Side-chain swaps in a minibinder against a SUI1 domain-containing protein

The starting design is a helical minibinder of 85 residues, lying across strands, loops and a helix of a SUI1 domain-containing protein from Acidobacteriota. All structures and outcomes here come from computation, not experiment.

Target: MHARDNSRTVYSTAAGRTCPRCGWPARDCKCSSPAEDAVPARPVAKLRIEKKARGGKAVTVVDGLPRNSAFLRELSQELKRACGTGGSVFETGVEVQGDMRERVRAILLEKGFIVKGG

Starting binder: PSRREAERIAREIIYYGWEMPYEELDRLLEEYGFSDKYIGRVYDYIGEIFPKYAGAESAEDILEKMSREDFERLLEIVREALENQ

A model of the two together, with the target as the first chain:
């Protein structure tokens, strides 16, 4: 059942919705993007809430971050673990499901980010 | 829909719910023909269940840890959604 493969594990058409090269959703693929940004010692994060999906579900968005895949994925995983919710990355940020602004702000401040918005 | 088909869709929903933006989960559910009622039930399920698995590293991790009871609840939503197209 599980597999040695990375894109067709137990999933059918869903496995094809992420770019196999960069790991982003296929619609937001970064394969043609310029070289990745350096990550500053104190990244600036722009925090906001958005309503998404048909039900107007809250999503906490952390934007304005360096365009650096490893940095964004690592941050995403940390926020998802801490918040116990799903989430994803995009070119300049990460998002987590729910209104997690207070929790996310606390984590970013602990990590030394400069946090704006909210 | 067969149980095996419903299981595959349920796993896809877990993957999308943990790893993908809501827009992609919406699109997935619409592609399977879920009505707004059942799309809402999927979102309610995700909001209730995912916090129980805080600390998970991936959707695969959630699927490995998920209790049979929690997974069966999603299976029921999927079967009903497909039967009430």
């Amino acid at each position: 059942m599980h597999a040695r493969d990375n894109s067709r594990t137990v999933y059918s058409t869903a496995a094809g919705r992420t770019c196999p090269r960069c790991g982003w959703p296929a619609r937001d693929c970064k394969c043609s993007s310029p070289a990745e940004d350096a990550v500053p010692a104190r990244p600036v994060a722009k925090l906001r809430i958005e309503k998404k999906a048909r039900g107007g579900k809250a999503v906490t968005v952390v934007d304005g971050l360096p365009r650096n895949s490893a940095f964004l994925r690592e941050l995403s995983q940390e926020l998802k673990r801490a918040c116990g919710t799903g989430g994803s990355v995009f070119e300049t940020g990460v998002e987590v499901q729910g209104d997690m602004r207070e929790r996310v702000r606390a984590i970013l401040l602990e990590k030394g980010f400069i946090v704006k918005g909210g | 829909p067969s149980r095996r088909e419903a299981e595959r869709i349920a796993r896809e929903i877990i993957y999308y719910g943990w790893e993908m933006p809501y827009e992609e989960l919406d699109r997935l559910l619409e592609e399977y023909g879920f009505s707004d009622k059942y799309i809402g039930r999927v979102y309610d399920y995700i909001g209730e269940i995912f916090p129980k698995y805080a600390g998970a590293e991936s959707a695969e991790d959630i699927l490995e840890k998920m209790s049979r009871e929690d997974f069966e609840r999603l299976l029921e939503i999927v079967r009903e959604a497909l039967e009430n197209q």

At the end of binder helix 1, Trp18 rests on the target's Lys80 and Gly84 to Gly86. From helix 2, Tyr22 lies against the target's Lys52, Ala53, Lys57, Val59 and Gln97. Acidic binder residues pair with the target's lysines and arginines, and the first two helices also reach its N-terminal region.

The first round tries M20W/P21Y/L63V, and predicted affinity for the target decreases. In the binder's first loop, Met20 had rested on the target's Thr18 and Pro25, while Pro21 grazed its Ser88 and Glu95; Leu63 in helix 4 brushed its Tyr11. No reliable pose emerges. Two aromatics may crowd the loop, but the swaps cannot be separated.

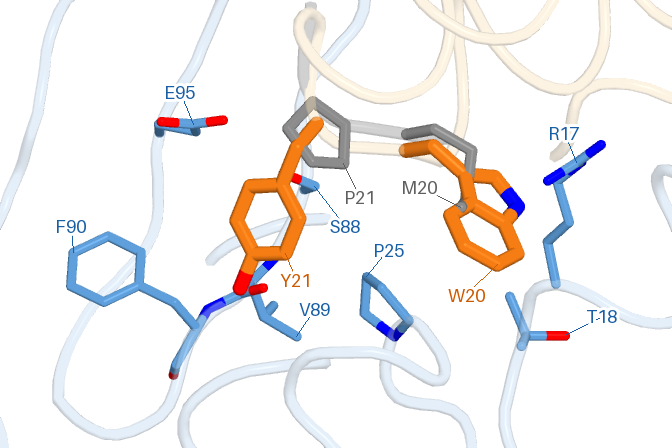
M20W and P21Y laid onto the earlier pose near target Thr18, Pro25, Ser88 and Glu95, with old side chains gray, new ones orange and target residues blue. These views use one predicted model apiece and draw its polar contacts as dashes; the text counts only contacts that most of the models share.

Next is D36E, predicted to bind as tightly as the running best. The longer acid on helix 3 keeps the salt bridge to the target's Arg54 and adds packing against it, while some contacts with the target's N-terminal region drop away. Either acid seems able to reach this flexible arginine. Asp36 stays.

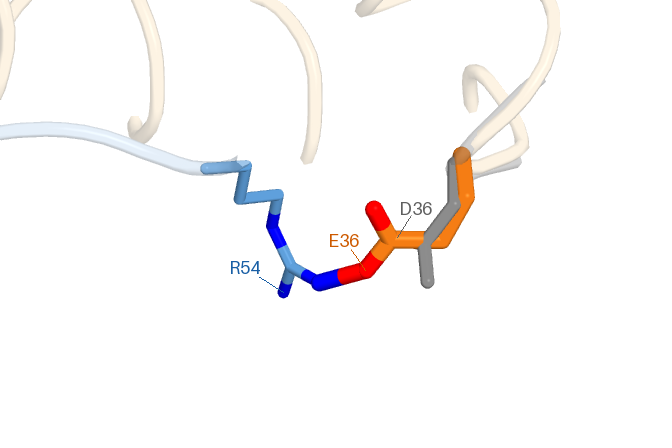
D36E beside target Arg54.

For A54S/G55Y/A56E, the modelled interface binds far worse. All three binder loop residues had lightly touched the target's Arg81, and the variant has no dependable pose. Replacing glycine with tyrosine could restrict the backbone or crowd the target helix, though neither of the other swaps is cleared.

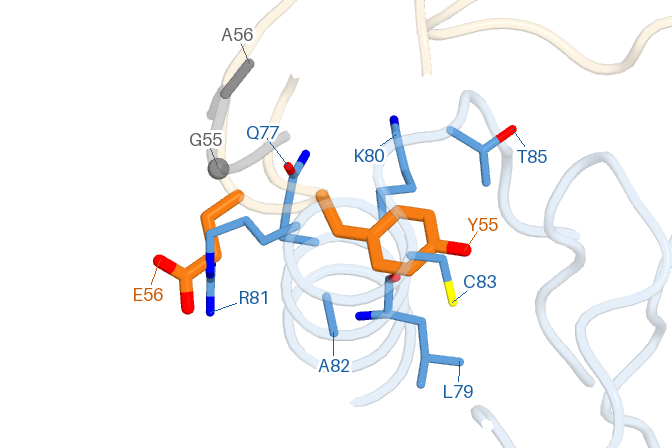
G55Y and A56E laid onto the earlier pose near target Gln77, Lys80 and Arg81.

What M20L does, basically, is leave predicted binding as it was. Leucine gives up methionine's packing on the target's Thr18 and Pro25 and only skims its Gly87, Ser88 and Gln97, while binder Tyr22 loses contact with target Lys52. Methionine's contacts apparently count for little, but the swap is not kept.

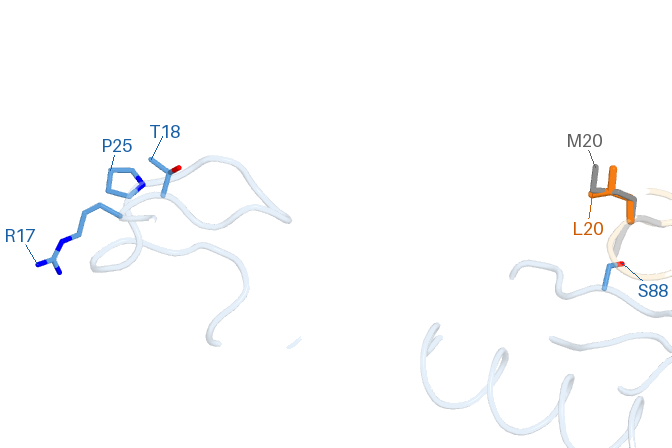
M20L with target Arg17, Thr18, Pro25 and Ser88.

E12I/E19Y/Y32T yields a binder expected to grip less firmly than the running best. On helix 1, Glu12 had leaned on the target's Ala14 and Glu19 had paired with its Lys80; Tyr32 on helix 2 had no stable contact. Removing the Lys80 charge pair is a plausible cost, but with three swaps and no trustworthy pose, that is only an inference.

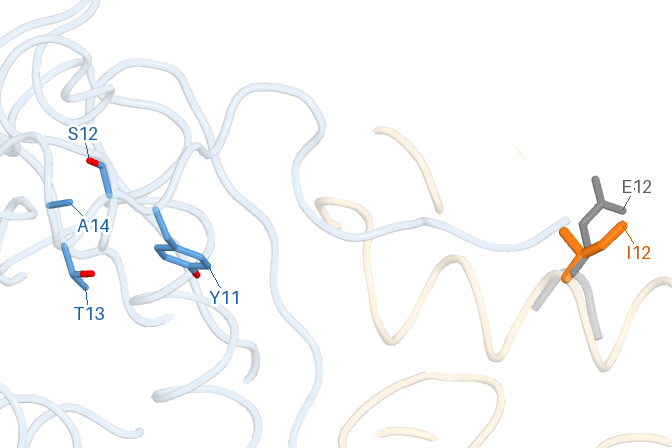
E12I near target Tyr11, Ser12, Thr13 and Ala14.

With L25Q, predicted affinity increases greatly. Leu25 on helix 2 had no persistent target contact, and glutamine only brushes the target's Gln97. The pose shifts, however, and binder Tyr16 and Met20 stop packing on the target's Arg17, Thr18 and Pro25. A neutral polar side chain may let the binder settle better, since the faint new contact hardly explains the gain. This becomes the running best.

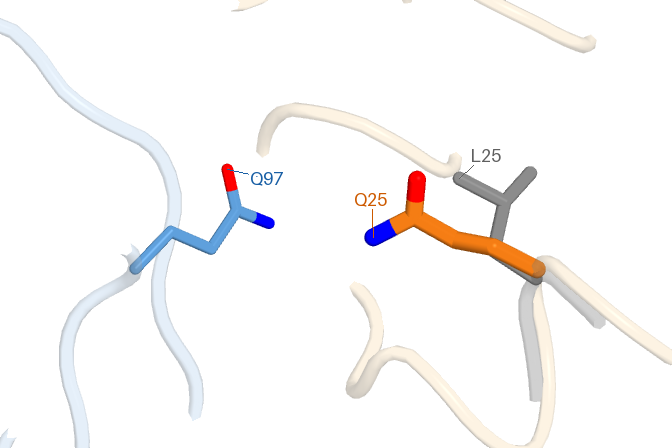
L25Q beside target Gln97.

The following round evaluates E23L/D26E/F50R, a much looser binder than the running best by prediction. On helix 2, Glu23 had paired with the target's Lys52 and Asp26 had rested on its Ala53; Phe50 on helix 3 grazed its Gly84 and Gly86. No convincing pose remains. Removing an acid and adding an arginine may both suit this basic surface poorly.

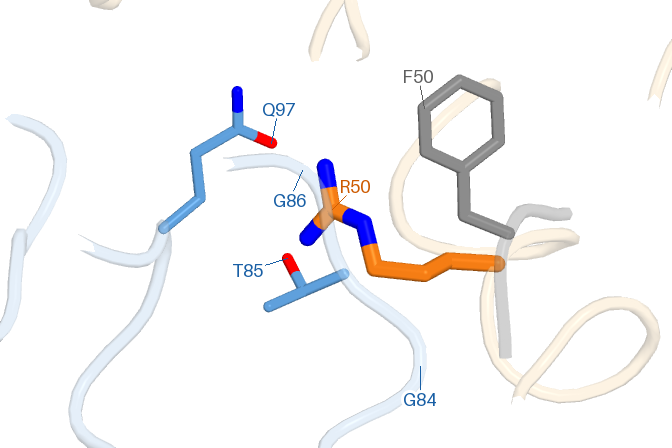
F50R laid onto the earlier pose near target Gly84, Thr85, Gly86 and Gln97.

For E23Y, the computed interface binds worse. Glutamate had formed a salt bridge with the target's Lys52, despite sitting near the target's like-charged Glu95, and tyrosine finds no lasting contact. This single swap suggests that the attraction outweighs the repulsion, so Glu23 stays.

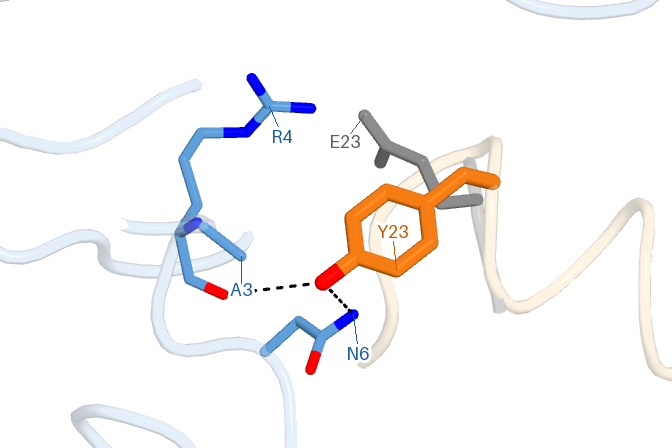
E23Y with the old binder laid onto the new pose, near target Ala3, Arg4 and Asn6.

E30I leaves predicted binding essentially where it was. Isoleucine on helix 2 cannot form glutamate's salt bridge with the target's Arg54, but still packs against it, and binder Asp26 now does too. Contact with the arginine's long stem may make up for the missing charge. Glu30 is retained.

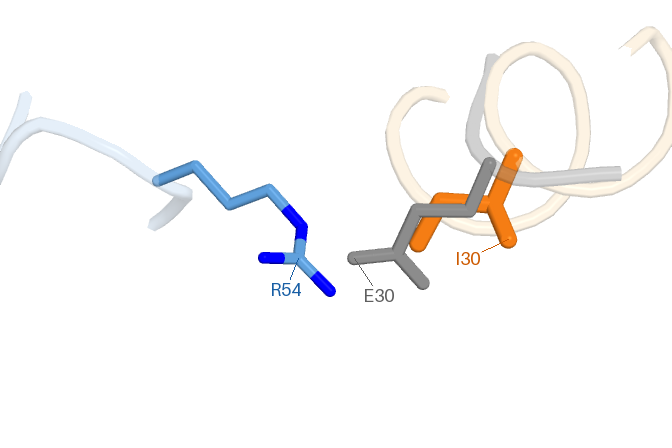
E30I beside target Arg54.

A54G gives a binder modelled to grip just as firmly as the running best. Alanine in this loop had glanced off the target's Arg81 and Gly84, and glycine keeps only the light touch on Arg81. The methyl group seems to contribute little, and the swap is not carried forward.

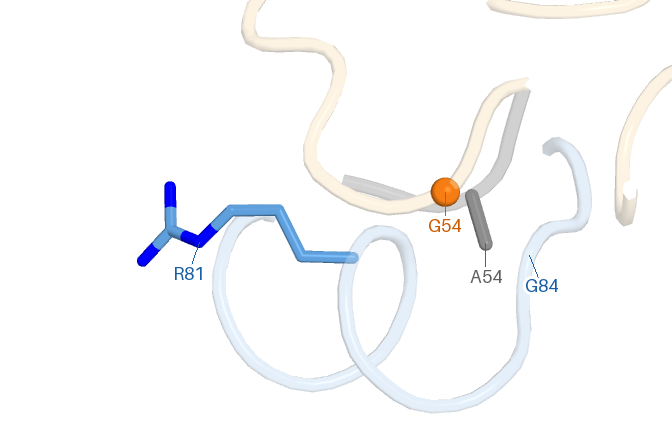
A54G near target Arg81 and Gly84.

With A6L/G47Q/E57D, predicted affinity increases. Position 6 on helix 1 has no regular target contact before or after. Gln47 on helix 3 newly grazes the target's Lys57, and the binder's loop residue Asp57 keeps the salt bridge to target Arg81. Replacing a helical glycine could steady the fold, but the contacts do not explain the gain. All three swaps enter the running best.

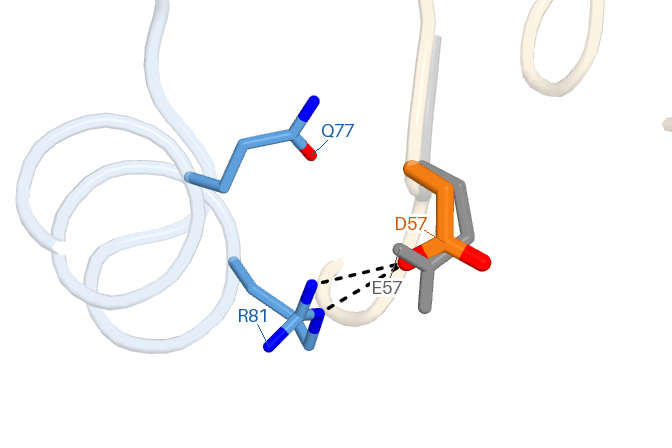
E57D near target Gln77 and Arg81.

Then comes E19D/D26P/A54L, predicted to be a far looser binder than the running best. Glu19 had paired with the target's Lys80, Asp26 had touched its Ala53 and hydrogen-bonded to its Arg54 backbone, and Ala54 had skimmed its Arg81 and Gly84. The variant has no credible pose. Proline lacks that hydrogen-bonding side chain and tends to break helices, making it a suspect, though the shorter acid or bulkier leucine could contribute.

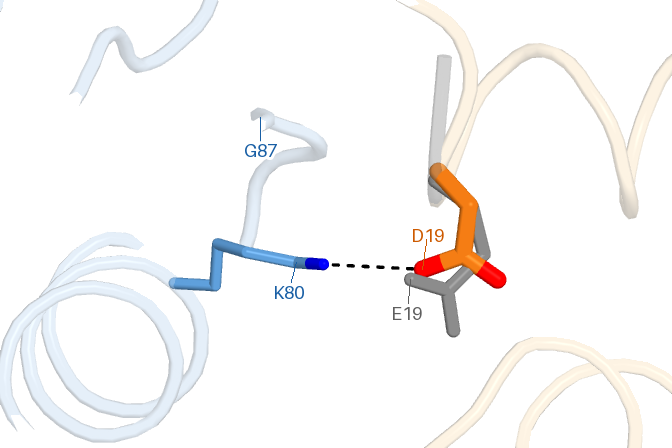
E19D near target Lys80 and Gly87.

For Q25R, the modelled interface binds far worse. Arginine turns glutamine's faint touch on the target's Gln97 into a hydrogen bond, and binder Tyr22 gains one to the backbone of target Ala58. But binder Glu23 loses its salt bridge to Lys52, and Asp26 its packing on Ala53. A long, positive side chain probably disturbs the fit against this lysine-rich patch, whatever bonds it adds. Gln25 stays.

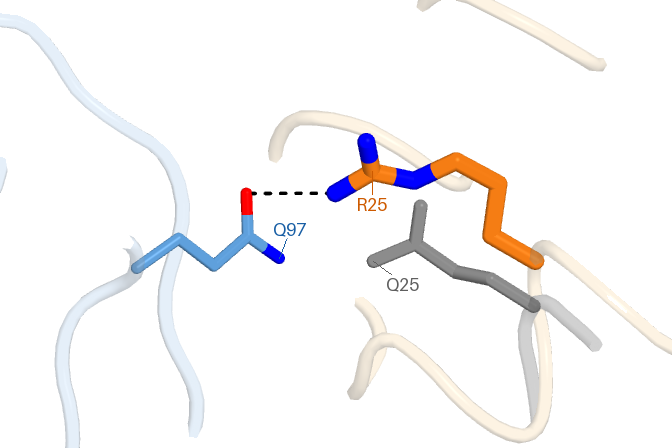
Q25R beside target Gln97.

What D57E does is leave expected binding unchanged. It restores the binder's original glutamate, and either acid pairs with the target's Arg81. This suggests that the earlier three-swap gain came from A6L, G47Q or both. Asp57 remains in the running best.

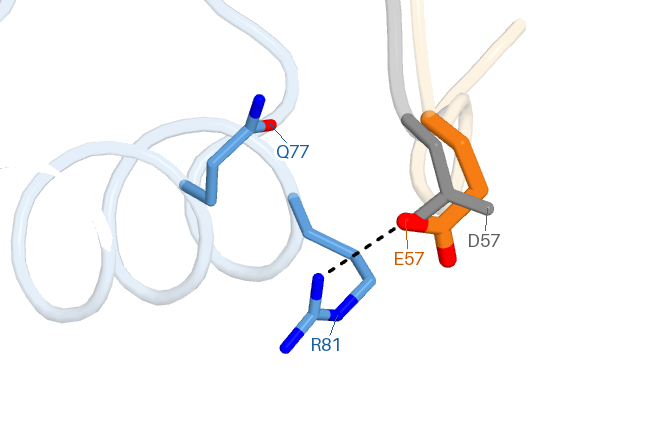
D57E near target Gln77 and Arg81.

W18M/E30D/P51V yields a binder predicted to grip much less firmly. Met18 preserves the backbone hydrogen bonds to the target's Lys80 and Gly87 but loses tryptophan's packing on Lys80, Thr85 and Gly86. Asp30 still pairs with target Arg54 without packing on it, and Val51 on helix 3 grazes target Gly84 as proline did. Binder Phe50 gains contact with Gly86, while Tyr22 loses Lys52 and Gly55 loses a backbone hydrogen bond to Arg81. Losing the broad indole ring is a likely cost, although no variant isolates it.

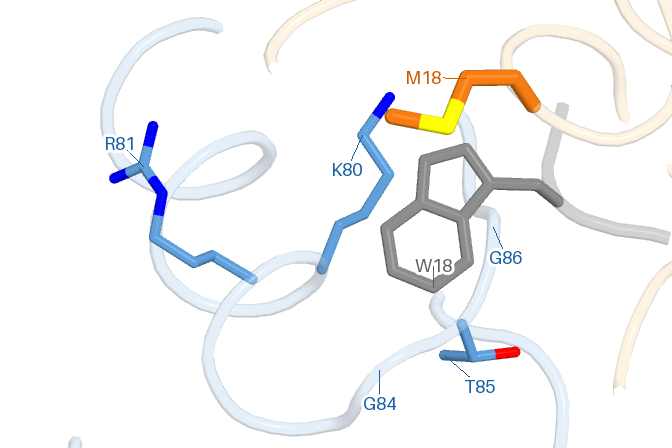
W18M against target Lys80, Arg81, Gly84, Thr85 and Gly86.

With G17A, predicted affinity is maintained. This helix 1 position hydrogen-bonds to the target's Gln97 through its backbone, which alanine does equally well. There appears to be room for a methyl group but no benefit from it, so Gly17 stays.

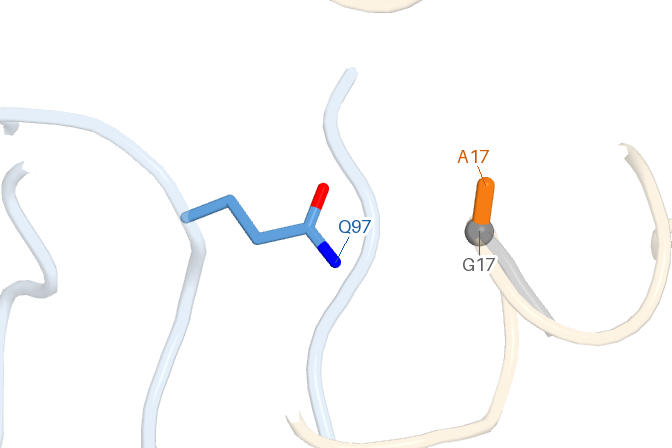
G17A beside target Gln97.

The best design overall carries A6L/L25Q/G47Q/E57D. It is predicted to bind far better than the start, and its interface is modelled with confidence.

Final binder: PSRRELERIAREIIYYGWEMPYEEQDRLLEEYGFSDKYIGRVYDYIQEIFPKYAGADSAEDILEKMSREDFERLLEIVREALENQ

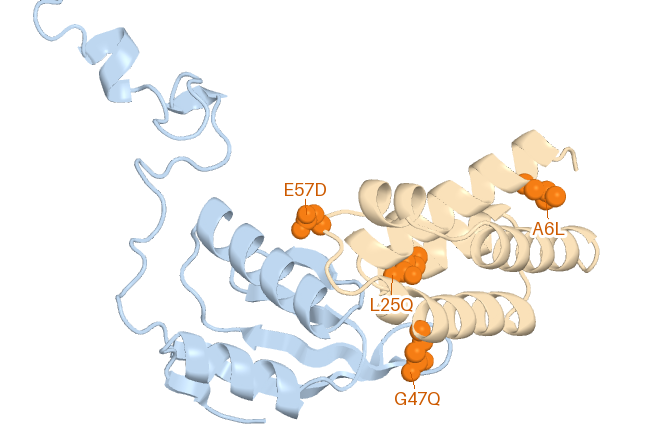
The whole final complex, with the target pale blue, the binder pale orange and side chains that differ from the start as orange spheres.

For this target, the predictions favor an aromatic center surrounded by acids. Binder Trp18 covers the target's Lys80, Thr85 and Gly86, and Tyr22 spans the patch from Lys52 to Gln97, although neither was swapped alone. Binder Ile39 and Tyr43 add packing on target Arg54 and Lys57. Backbone hydrogen bonds come from binder positions 17, 18 and 55, with glycine or alanine both acceptable at 17.

Among the acids, binder Glu23 has the most direct support, opposite target Lys52. Binder Glu19 and Asp44 meet target Lys80 and Lys57, and Asp26 bonds to the backbone of target Arg54. Either acid serves at binder positions 36 and 57, and isoleucine can stand in at 30. At 25, neutral, polar glutamine is strongly favored over leucine and arginine, and Leu6 and Gln47 are worth keeping together.

The predictions argue against arginine at binder position 25 and tyrosine at 23. More tentatively, since those swaps came in groups, they discourage a smaller side chain at 18, proline at 26, and added bulk in the loops at 20 to 21 and 54 to 56.